Design review of a minibinder against tRNA pseudouridine synthase A

Target sequence, from the Bacillota enzyme: MKRVKLVVAYDGTAYHGWQVQPGAPTIEGELNRVLRALLDEEIKVIGASRTDAGVHALCNVAVFDTDTRIPAEKIAYALNQRLPEDIRIQASEETAPDFHPRHCDSRKTYEYRILNAQFPLPTKRLYAHFTYVPLDVDRMKQAALYLIGEHDFKSFSSPAAAVESTVRTIYQLAVTKEEDEIIIRVCGNGFLYNMVRIIAGTLIEAGRGSMEPERIKEILAAKDRAAAGPTAPACGLTLIKYEFL

Starting binder, 65 residues: DMEEYVEDLVEDVQDEGELIFDLNADEKMLEEYKKYAKEMEKKYDVKFVILGQEGRDVLVHVYLK

Backbone model:
Amino acid sequence: MKRVKLVVAYDGTAYHGWQVQPGAPTIEGELNRVLRALLDEEIKVIGASRTDAGVHALCNVAVFDTDTRIPAEKIAYALNQRLPEDIRIQASEETAPDFHPRHCDSRKTYEYRILNAQFPLPTKRLYAHFTYVPLDVDRMKQAALYLIGEHDFKSFSSPAAAVESTVRTIYQLAVTKEEDEIIIRVCGNGFLYNMVRIIAGTLIEAGRGSMEPERIKEILAAKDRAAAGPTAPACGLTLIKYEFL
Amino acid sequence: DMEEYVEDLVEDVQDEGELIFDLNADEKMLEEYKKYAKEMEKKYDVKFVILGQEGRDVLVHVYLK
Repeated sequence: MKRVKLVVAYDGTAYHGWQVQPGAPTIEGELNRVLRALLDEEIKVIGASRTDAGVHALCNVAVFDTDTRIPAEKIAYALNQRLPEDIRIQASEETAPDFHPRHCDSRKTYEYRILNAQFPLPTKRLYAHFTYVPLDVDRMKQAALYLIGEHDFKSFSSPAAAVESTVRTIYQLAVTKEEDEIIIRVCGNGFLYNMVRIIAGTLIEAGRGSMEPERIKEILAAKDRAAAGPTAPACGLTLIKYEFL
Repeated sequence: DMEEYVEDLVEDVQDEGELIFDLNADEKMLEEYKKYAKEMEKKYDVKFVILGQEGRDVLVHVYLK
């Protein structure tokens, strides 16, 4: 018995998120199905991040235990021969038998991409959120500064954010522009349900001028989801880095 | 199988503390989900909450009491 760690990239468009559920395709479900067929074992992967429906990833992480004689570093090649084209293993390796991707300190980095132009582009429709309203990037940068650090992010989470603490730390939050794309990059110790998409939606409101950047302080203090902006579409969001500390 | 799925959710929540996710369900599937969720609440120290619903998109919260 050995534990194998996979680095998993996927286009989330056709999937109802990471976590298995009946009646809908999911990333975990496809990984389990292909691993079970490949290894002839009852495999259930453990994922690092449970990304939402339609969210993309370059580097999510999954682990599983196996008795296979296939070398751990060769499993990625075998999986990629069988997985749908929208899921691709980037690396596979043996890890400590007690490694659990959610039971250790980590940092996660997401990117939210906005196509801010007069007309949408078909080739970006699945990977960026299009808006034609001109966005003031400097206002978005100013608003973003208030979110860096340790805060109670209850306003930036599902309205029923639960019994667990809503205190999180954002280490870095940058807003940049490359041609017609505005890129929001956020690194944190963990994110509440929809948190990054709500941050993106709120920063968009700052960028279009419908709120002053300084209102972020009031939004944080309100501890009320209704104070923050709308949840931005999933298609703009990609998990781009996962660091185990 | 919805019963097995809900049982698996209990196992996951016992390991993780809580889960929040979108369940893709029609009316019949959601009725089955609710039935098995209530059974699990009686057997285990867990809570199943539906936070919202729009069409087939059902926002679900499962957590340890």

The site lay in the target's loops. Initially the binder's first helix and first strand met the target's Gln19 to Ala24 segment, while other contacts reached target His16, Arg50, Arg102, Ala160, Ala162 and Tyr193. All structures and binding outcomes here were computed, and none came from an assay. Each variant was made from the best binder so far, called the parent sequence.

The first variant changed binder Leu9 to Phe and Asp22 to Glu. Leu9 had grazed target Gln19, while Asp22 had hydrogen bonded to target Tyr193 and made a backbone hydrogen bond with target Gln21. The predicted outcome was a decline in binding, with no reliable placement of the binder. Either larger side chain may have crowded the interface.

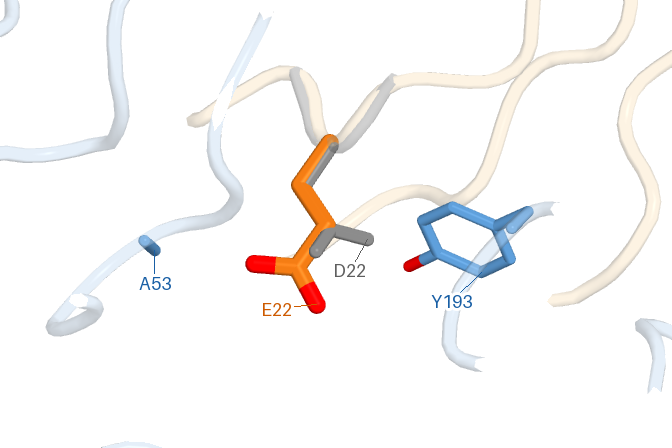
Binder Asp22 to Glu near target Ala53 and Tyr193, with the old side chain gray, the new one orange and target residues blue. Only one of the repeated predictions is pictured each time, with dashes for its possible hydrogen bonds; the text follows the consensus of the predictions, so the two can differ.

Glu18 to Thr and Leu59 to Val replaced binder residues that had brushed target Ala162 and rested on target Tyr193, respectively. The modelled variant looked neither better nor worse than the parent sequence, which was kept. Thr18 had no steady contact, and Val59 still met the tyrosine, suggesting that a smaller hydrophobic group sufficed there.

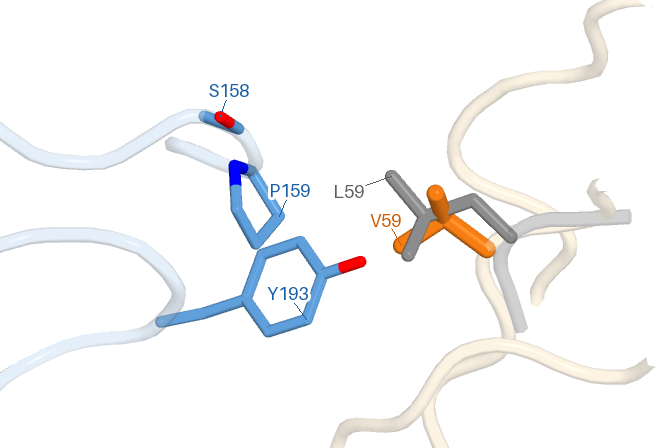
Binder Leu59 to Val near target Ser158, Pro159 and Tyr193.

Binder Asp57 to Asn came with Tyr63 to Gly. Asp57 had lightly touched target His16, and Tyr63 had lacked a steady partner. Predicted affinity declined, and the complex became uncertain. Glycine may have destabilized the third strand, though the lost charge could also have mattered.

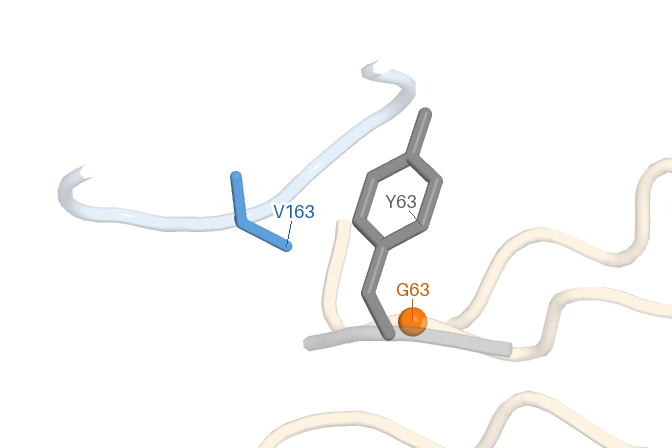
Binder Tyr63 to Gly near target Val163.

The next replacements were binder Tyr5 to Ile and Asp15 to Thr. Tyr5 had lain against target Gln21 and Pro22, and Asp15 had skirted target His100, Arg102 and His103. The prediction placed this variant below the parent sequence, without a dependable binding geometry. Two beta-branched residues may have suited the helix poorly, and an aromatic packing surface was gone.

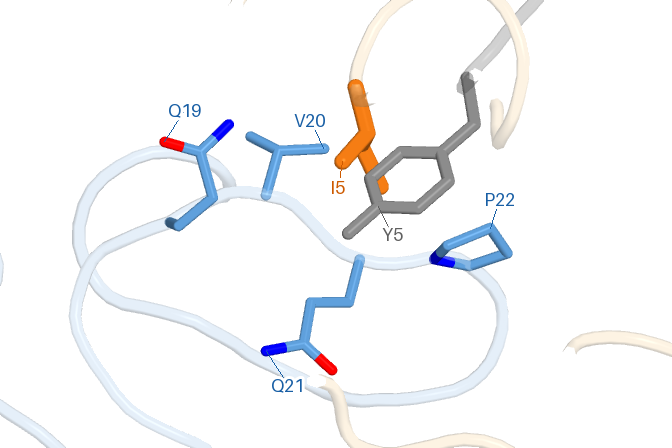
Binder Tyr5 to Ile near target Gln19, Val20, Gln21 and Pro22.

Binder Met29 to His was paired with Tyr63 to Met. Of the old residues, only Met29 had held a steady contact, with target Pro22. The computed result was weaker binding, and no clear arrangement emerged. Polar histidine may have matched the proline less well, but its effect was not isolated.

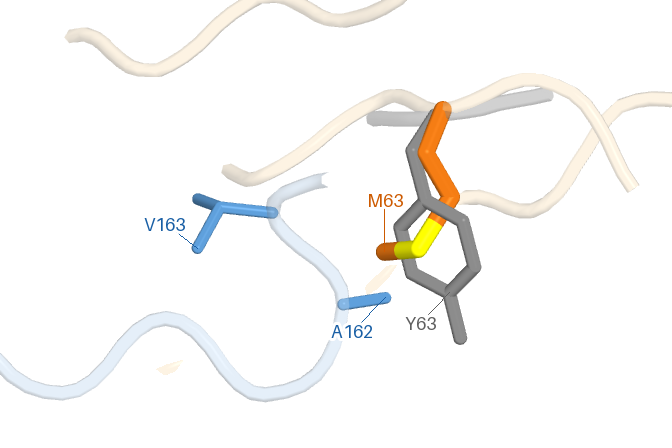
Binder Tyr63 to Met near target Ala162 and Val163.

Binder Asn24 to Thr and His61 to Ile followed. Asn24 had packed against target His16 and Ala24, with a hydrogen bond to that histidine and a backbone one to target Gln21. His61 had contacted target Ala162. In the model this looked like a worse binder than the parent sequence, and its position was unresolved. Either branched replacement could have disturbed those contacts.

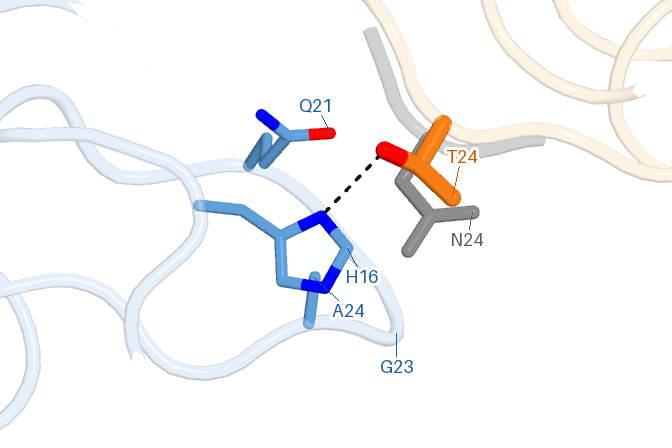
Binder Asn24 to Thr near target His16, Gln21, Gly23 and Ala24.

Another variant combined binder Tyr5 to Phe with Leu19 to Met. Tyr5 had covered target Gln21 and Pro22, and Leu19 had leaned on target Arg50. Predicted affinity improved, and this became the parent sequence. Both positions kept their partners and Met19 also reached target Gln19, although binder Asp12 lost its hydrogen bond to that glutamine and binder Met29 left target Pro22. The hydroxyl seemed dispensable and flexible methionine may have fitted better, but neither could be credited alone.

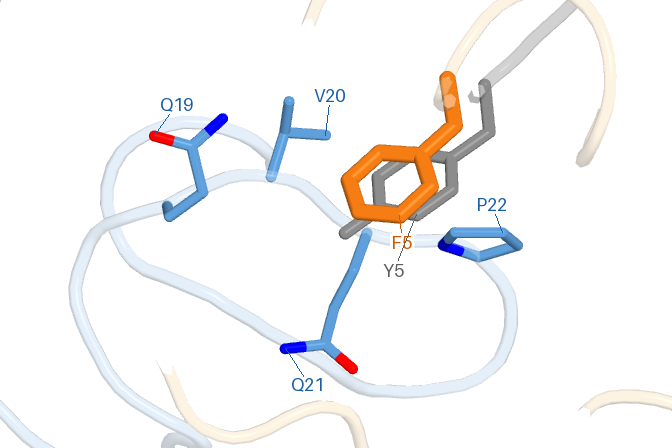
Binder Tyr5 to Phe near target Gln19, Val20, Gln21 and Pro22.

Binder Leu9 to Phe was then tried with Arg56 to Tyr. Leu9 had only just reached target Gln19, and Arg56, in a loop, had made no lasting contact. The calculation put the variant far below the parent sequence and could not place it reliably. Both variants containing Phe9 had fared badly, hinting at too little room for a ring, though neither tested it alone.

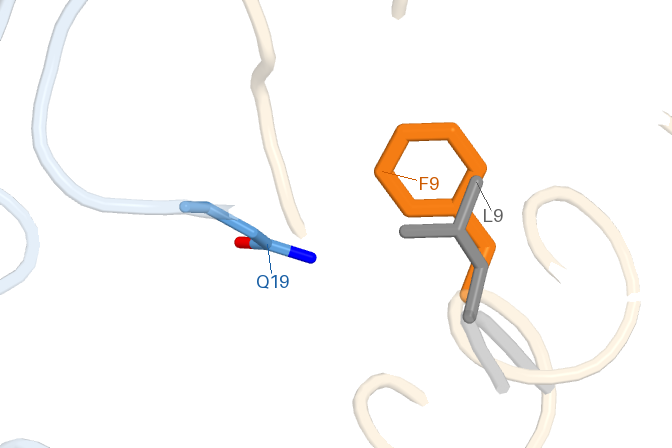
Binder Leu9 to Phe near target Gln19.

A single replacement, binder Phe5 to Leu, altered the residue lying on target Gln21 and Pro22. The expected effect was a decline in binding. Leu5 kept both partners, but among several shifts, binder Glu11 gained a salt bridge to target Lys44 and binder Leu23 lost its packing against target Gln21. A flat ring probably covered the proline better than leucine did.

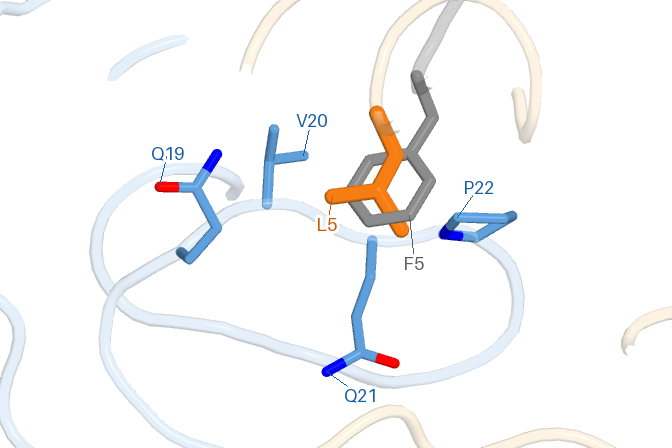
Binder Phe5 to Leu near target Gln19, Val20, Gln21 and Pro22.

Binder Phe5 to Tyr was combined with Glu16 to Leu. Phe5 had rested on target Gln21 and Pro22, while Glu16 had formed salt bridges with target Arg50 and Arg102. The modelled variant looked far worse than the parent sequence and had no trustworthy pose. Since the starting binder had accommodated Tyr5, the likelier cause was a hydrophobic leucine facing the arginines.

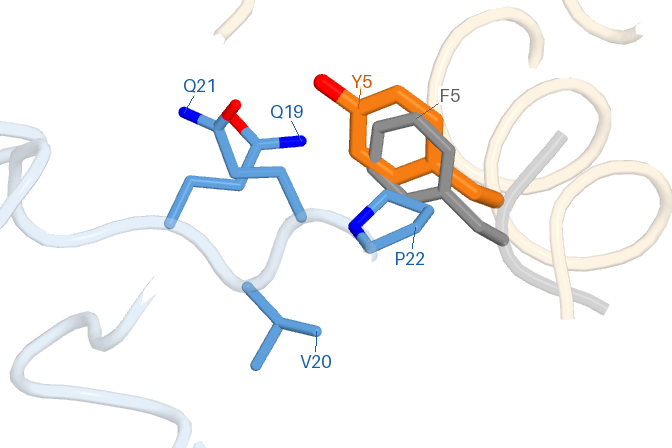
Binder Phe5 to Tyr near target Gln19, Val20, Gln21 and Pro22.

Binder Asp15 to Leu changed a residue at the fringe of target His100 and His103. Computed affinity fell. Leucine made the same faint contacts, so these did not explain the result, though an acid may have better suited this polar patch.

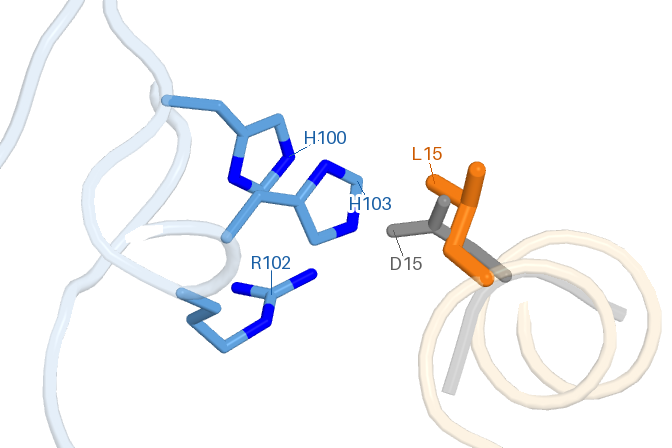
Binder Asp15 to Leu near target His100, Arg102 and His103.

Binder Phe21 to Leu came with Asn24 to Phe. Phe21 had lacked a steady contact, while Asn24 had sat against target His16 and Ala24 and made a backbone hydrogen bond with target Gln21. The prediction placed the variant far above the parent sequence, which it replaced. Phe24 kept those contacts, and Leu21 grazed target Gln21 and Tyr193. Binder Asp12 again bonded to target Gln19 and binder Met29 met target Pro22 and Gly23, while binder Asp22 lost its bond to target Tyr193. The new ring plausibly offered the histidine a broader surface, but either replacement could have contributed.

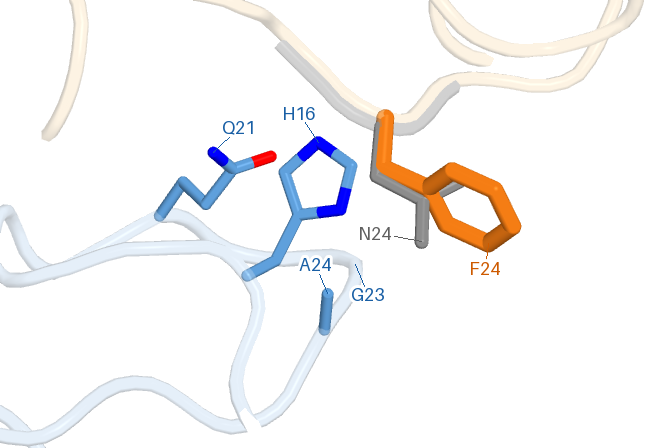
Binder Asn24 to Phe near target His16, Gln21, Gly23 and Ala24.

Binder Leu21 to Val shortened the side chain that had brushed target Gln21 and Tyr193. The predicted outcome was poorer binding. Valine no longer reached the tyrosine, and other contacts shifted, with binder Met29 leaving target Gly23. Leucine's length may have helped seat the first strand.

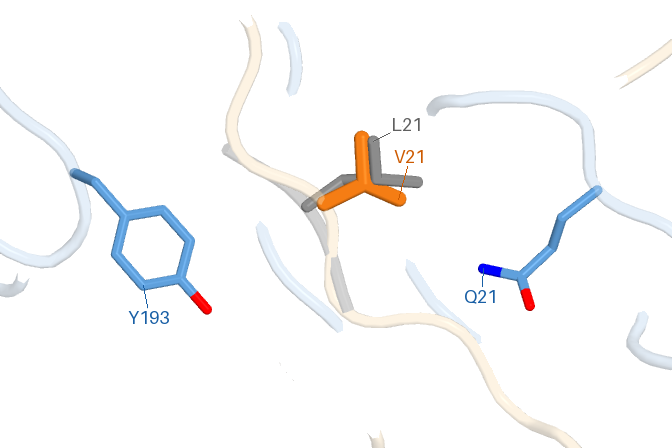
Binder Leu21 to Val near target Gln21 and Tyr193.

Next came binder Met19 to Glu and Gly52 to Ser. Met19 had lain along target Arg50, and Gly52 had made no steady contact. In the model this looked like a much worse binder than the parent sequence. Glu19 formed a salt bridge with that arginine, while Ser52 stayed off the target. The bridge may not have repaid the cost of partly burying a charge, or serine may have strained the fold.

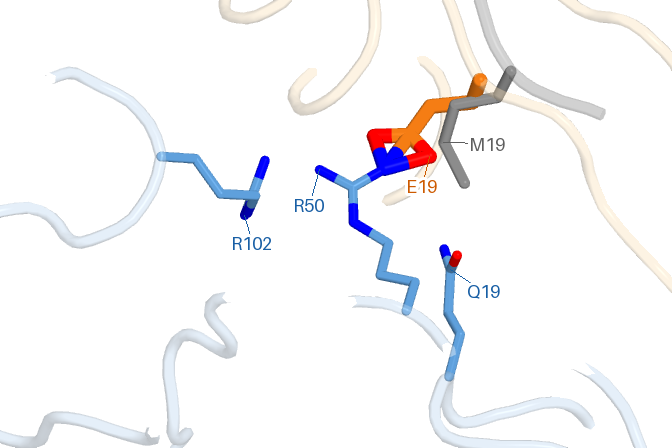
Binder Met19 to Glu near target Gln19, Arg50 and Arg102.

Binder Glu16 to Asn replaced a residue that had packed against target Arg102 and formed a salt bridge with it. Predicted affinity held steady, and the parent sequence was retained. Asn16 kept the packing and hydrogen bonded to target His103, while binder Asp12 took up a salt bridge with the arginine, apparently compensating for the lost charge.

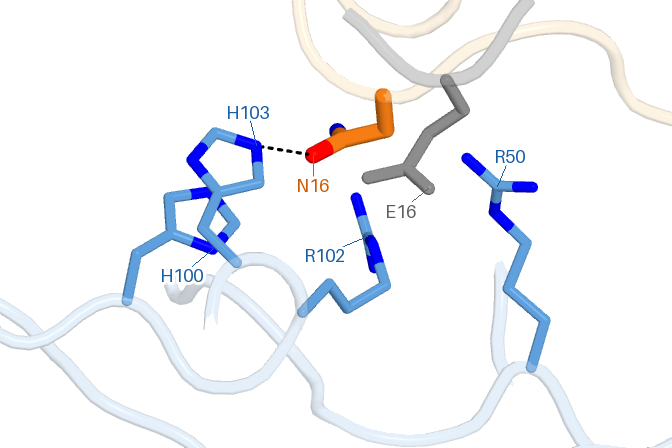
Binder Glu16 to Asn near target Arg50, His100, Arg102 and His103.

Binder Glu16 to Met was paired with Tyr63 to Arg. Glu16 had engaged target Arg102, and Tyr63 by now rested on target Val163. The calculation ranked the variant below the parent sequence. Met16 still packed against the arginine, which gained a salt bridge from binder Asp15, but Arg63 found no steady partner. Lost polarity at 16 or lost packing at 63 could have been responsible.

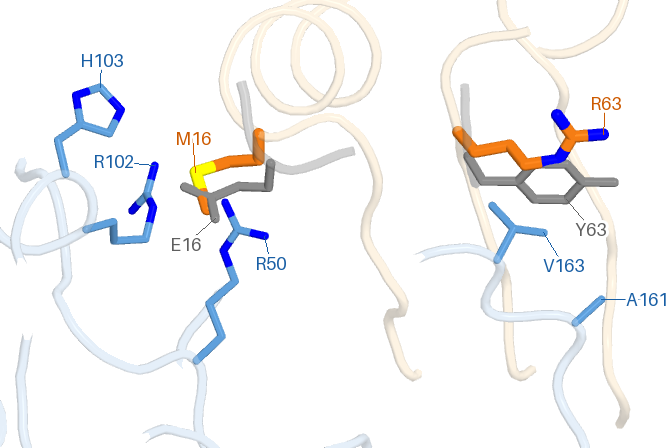
Binder Glu16 to Met and Tyr63 to Arg near target Arg50, Arg102, His103, Ala161 and Val163.

Binder Gly17 to His came with Met29 to Thr. Gly17 had skimmed target Val163 and Glu164, and Met29 had covered target Pro22 and Gly23. Modelled affinity declined. His17 packed against and hydrogen bonded to target Glu164, but Thr29 had no stable contact. Losing methionine's reach, or glycine's flexibility in the loop, probably outweighed the new bond.

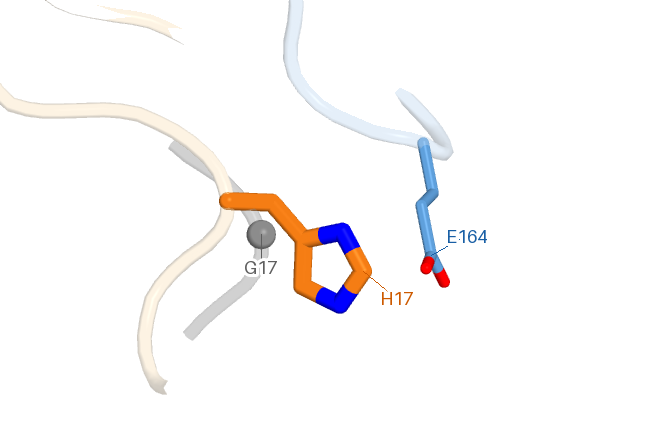
Binder Gly17 to His near target Glu164.

Binder Leu51 to Glu changed a second-strand residue that had rested on target Ala160. The predicted outcome was an improvement, and the replacement was kept. Glu51 and binder Ile20 now packed against target Pro159. Binder Asp15 gained a salt bridge with target Arg102 and binder Glu18 bonded to the backbone of target Ala162, although binder Glu16 and His61 lost some packing. Glu51 formed no salt bridge itself, so the benefit may have come from a small reseating of the binder.

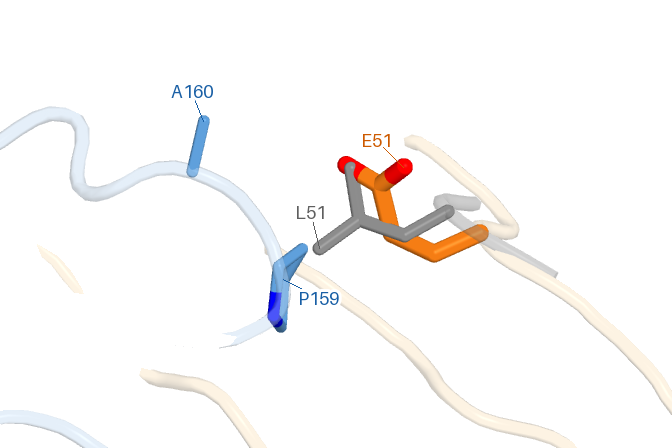
Binder Leu51 to Glu near target Pro159 and Ala160.

That variant was the best overall, carrying Tyr5 to Phe, Leu19 to Met, Phe21 to Leu, Asn24 to Phe and Leu51 to Glu. It had a confidently modelled interface and was predicted to bind far better than the start.

Final binder: DMEEFVEDLVEDVQDEGEMILDLFADEKMLEEYKKYAKEMEKKYDVKFVIEGQEGRDVLVHVYLK

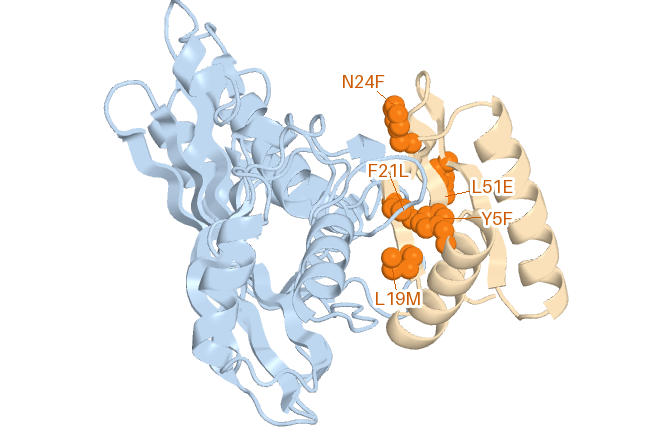
The final complex, with the target pale blue, the binder pale orange and side chains that differ from the start as orange spheres.

The predictions favored hydrophobic cover around the target's Val20 to Ala24 loop, supplied by binder Met2, Phe5, Leu23, Phe24 and Met29, with backbone hydrogen bonds from binder positions 22 and 24 to target Gln21. Single replacements supported phenylalanine over leucine at binder position 5, leucine over valine at 21, and glutamate over leucine at 51. Binder Ile20 and Leu59 gave target Tyr193 hydrophobic partners.

Toward target Arg50, Arg102 and His103, the predictions favored a polar, mostly acidic binder face of Asp12, Asp15 and either Glu or Asn at 16, with Met19 packed alongside. They disfavored leucine at binder position 15 and, on the weaker evidence of paired replacements, hydrophobic residues at 16, a ring at 9 and polar residues at 29. A new salt bridge or hydrogen bond was not in itself a sign of better predicted binding.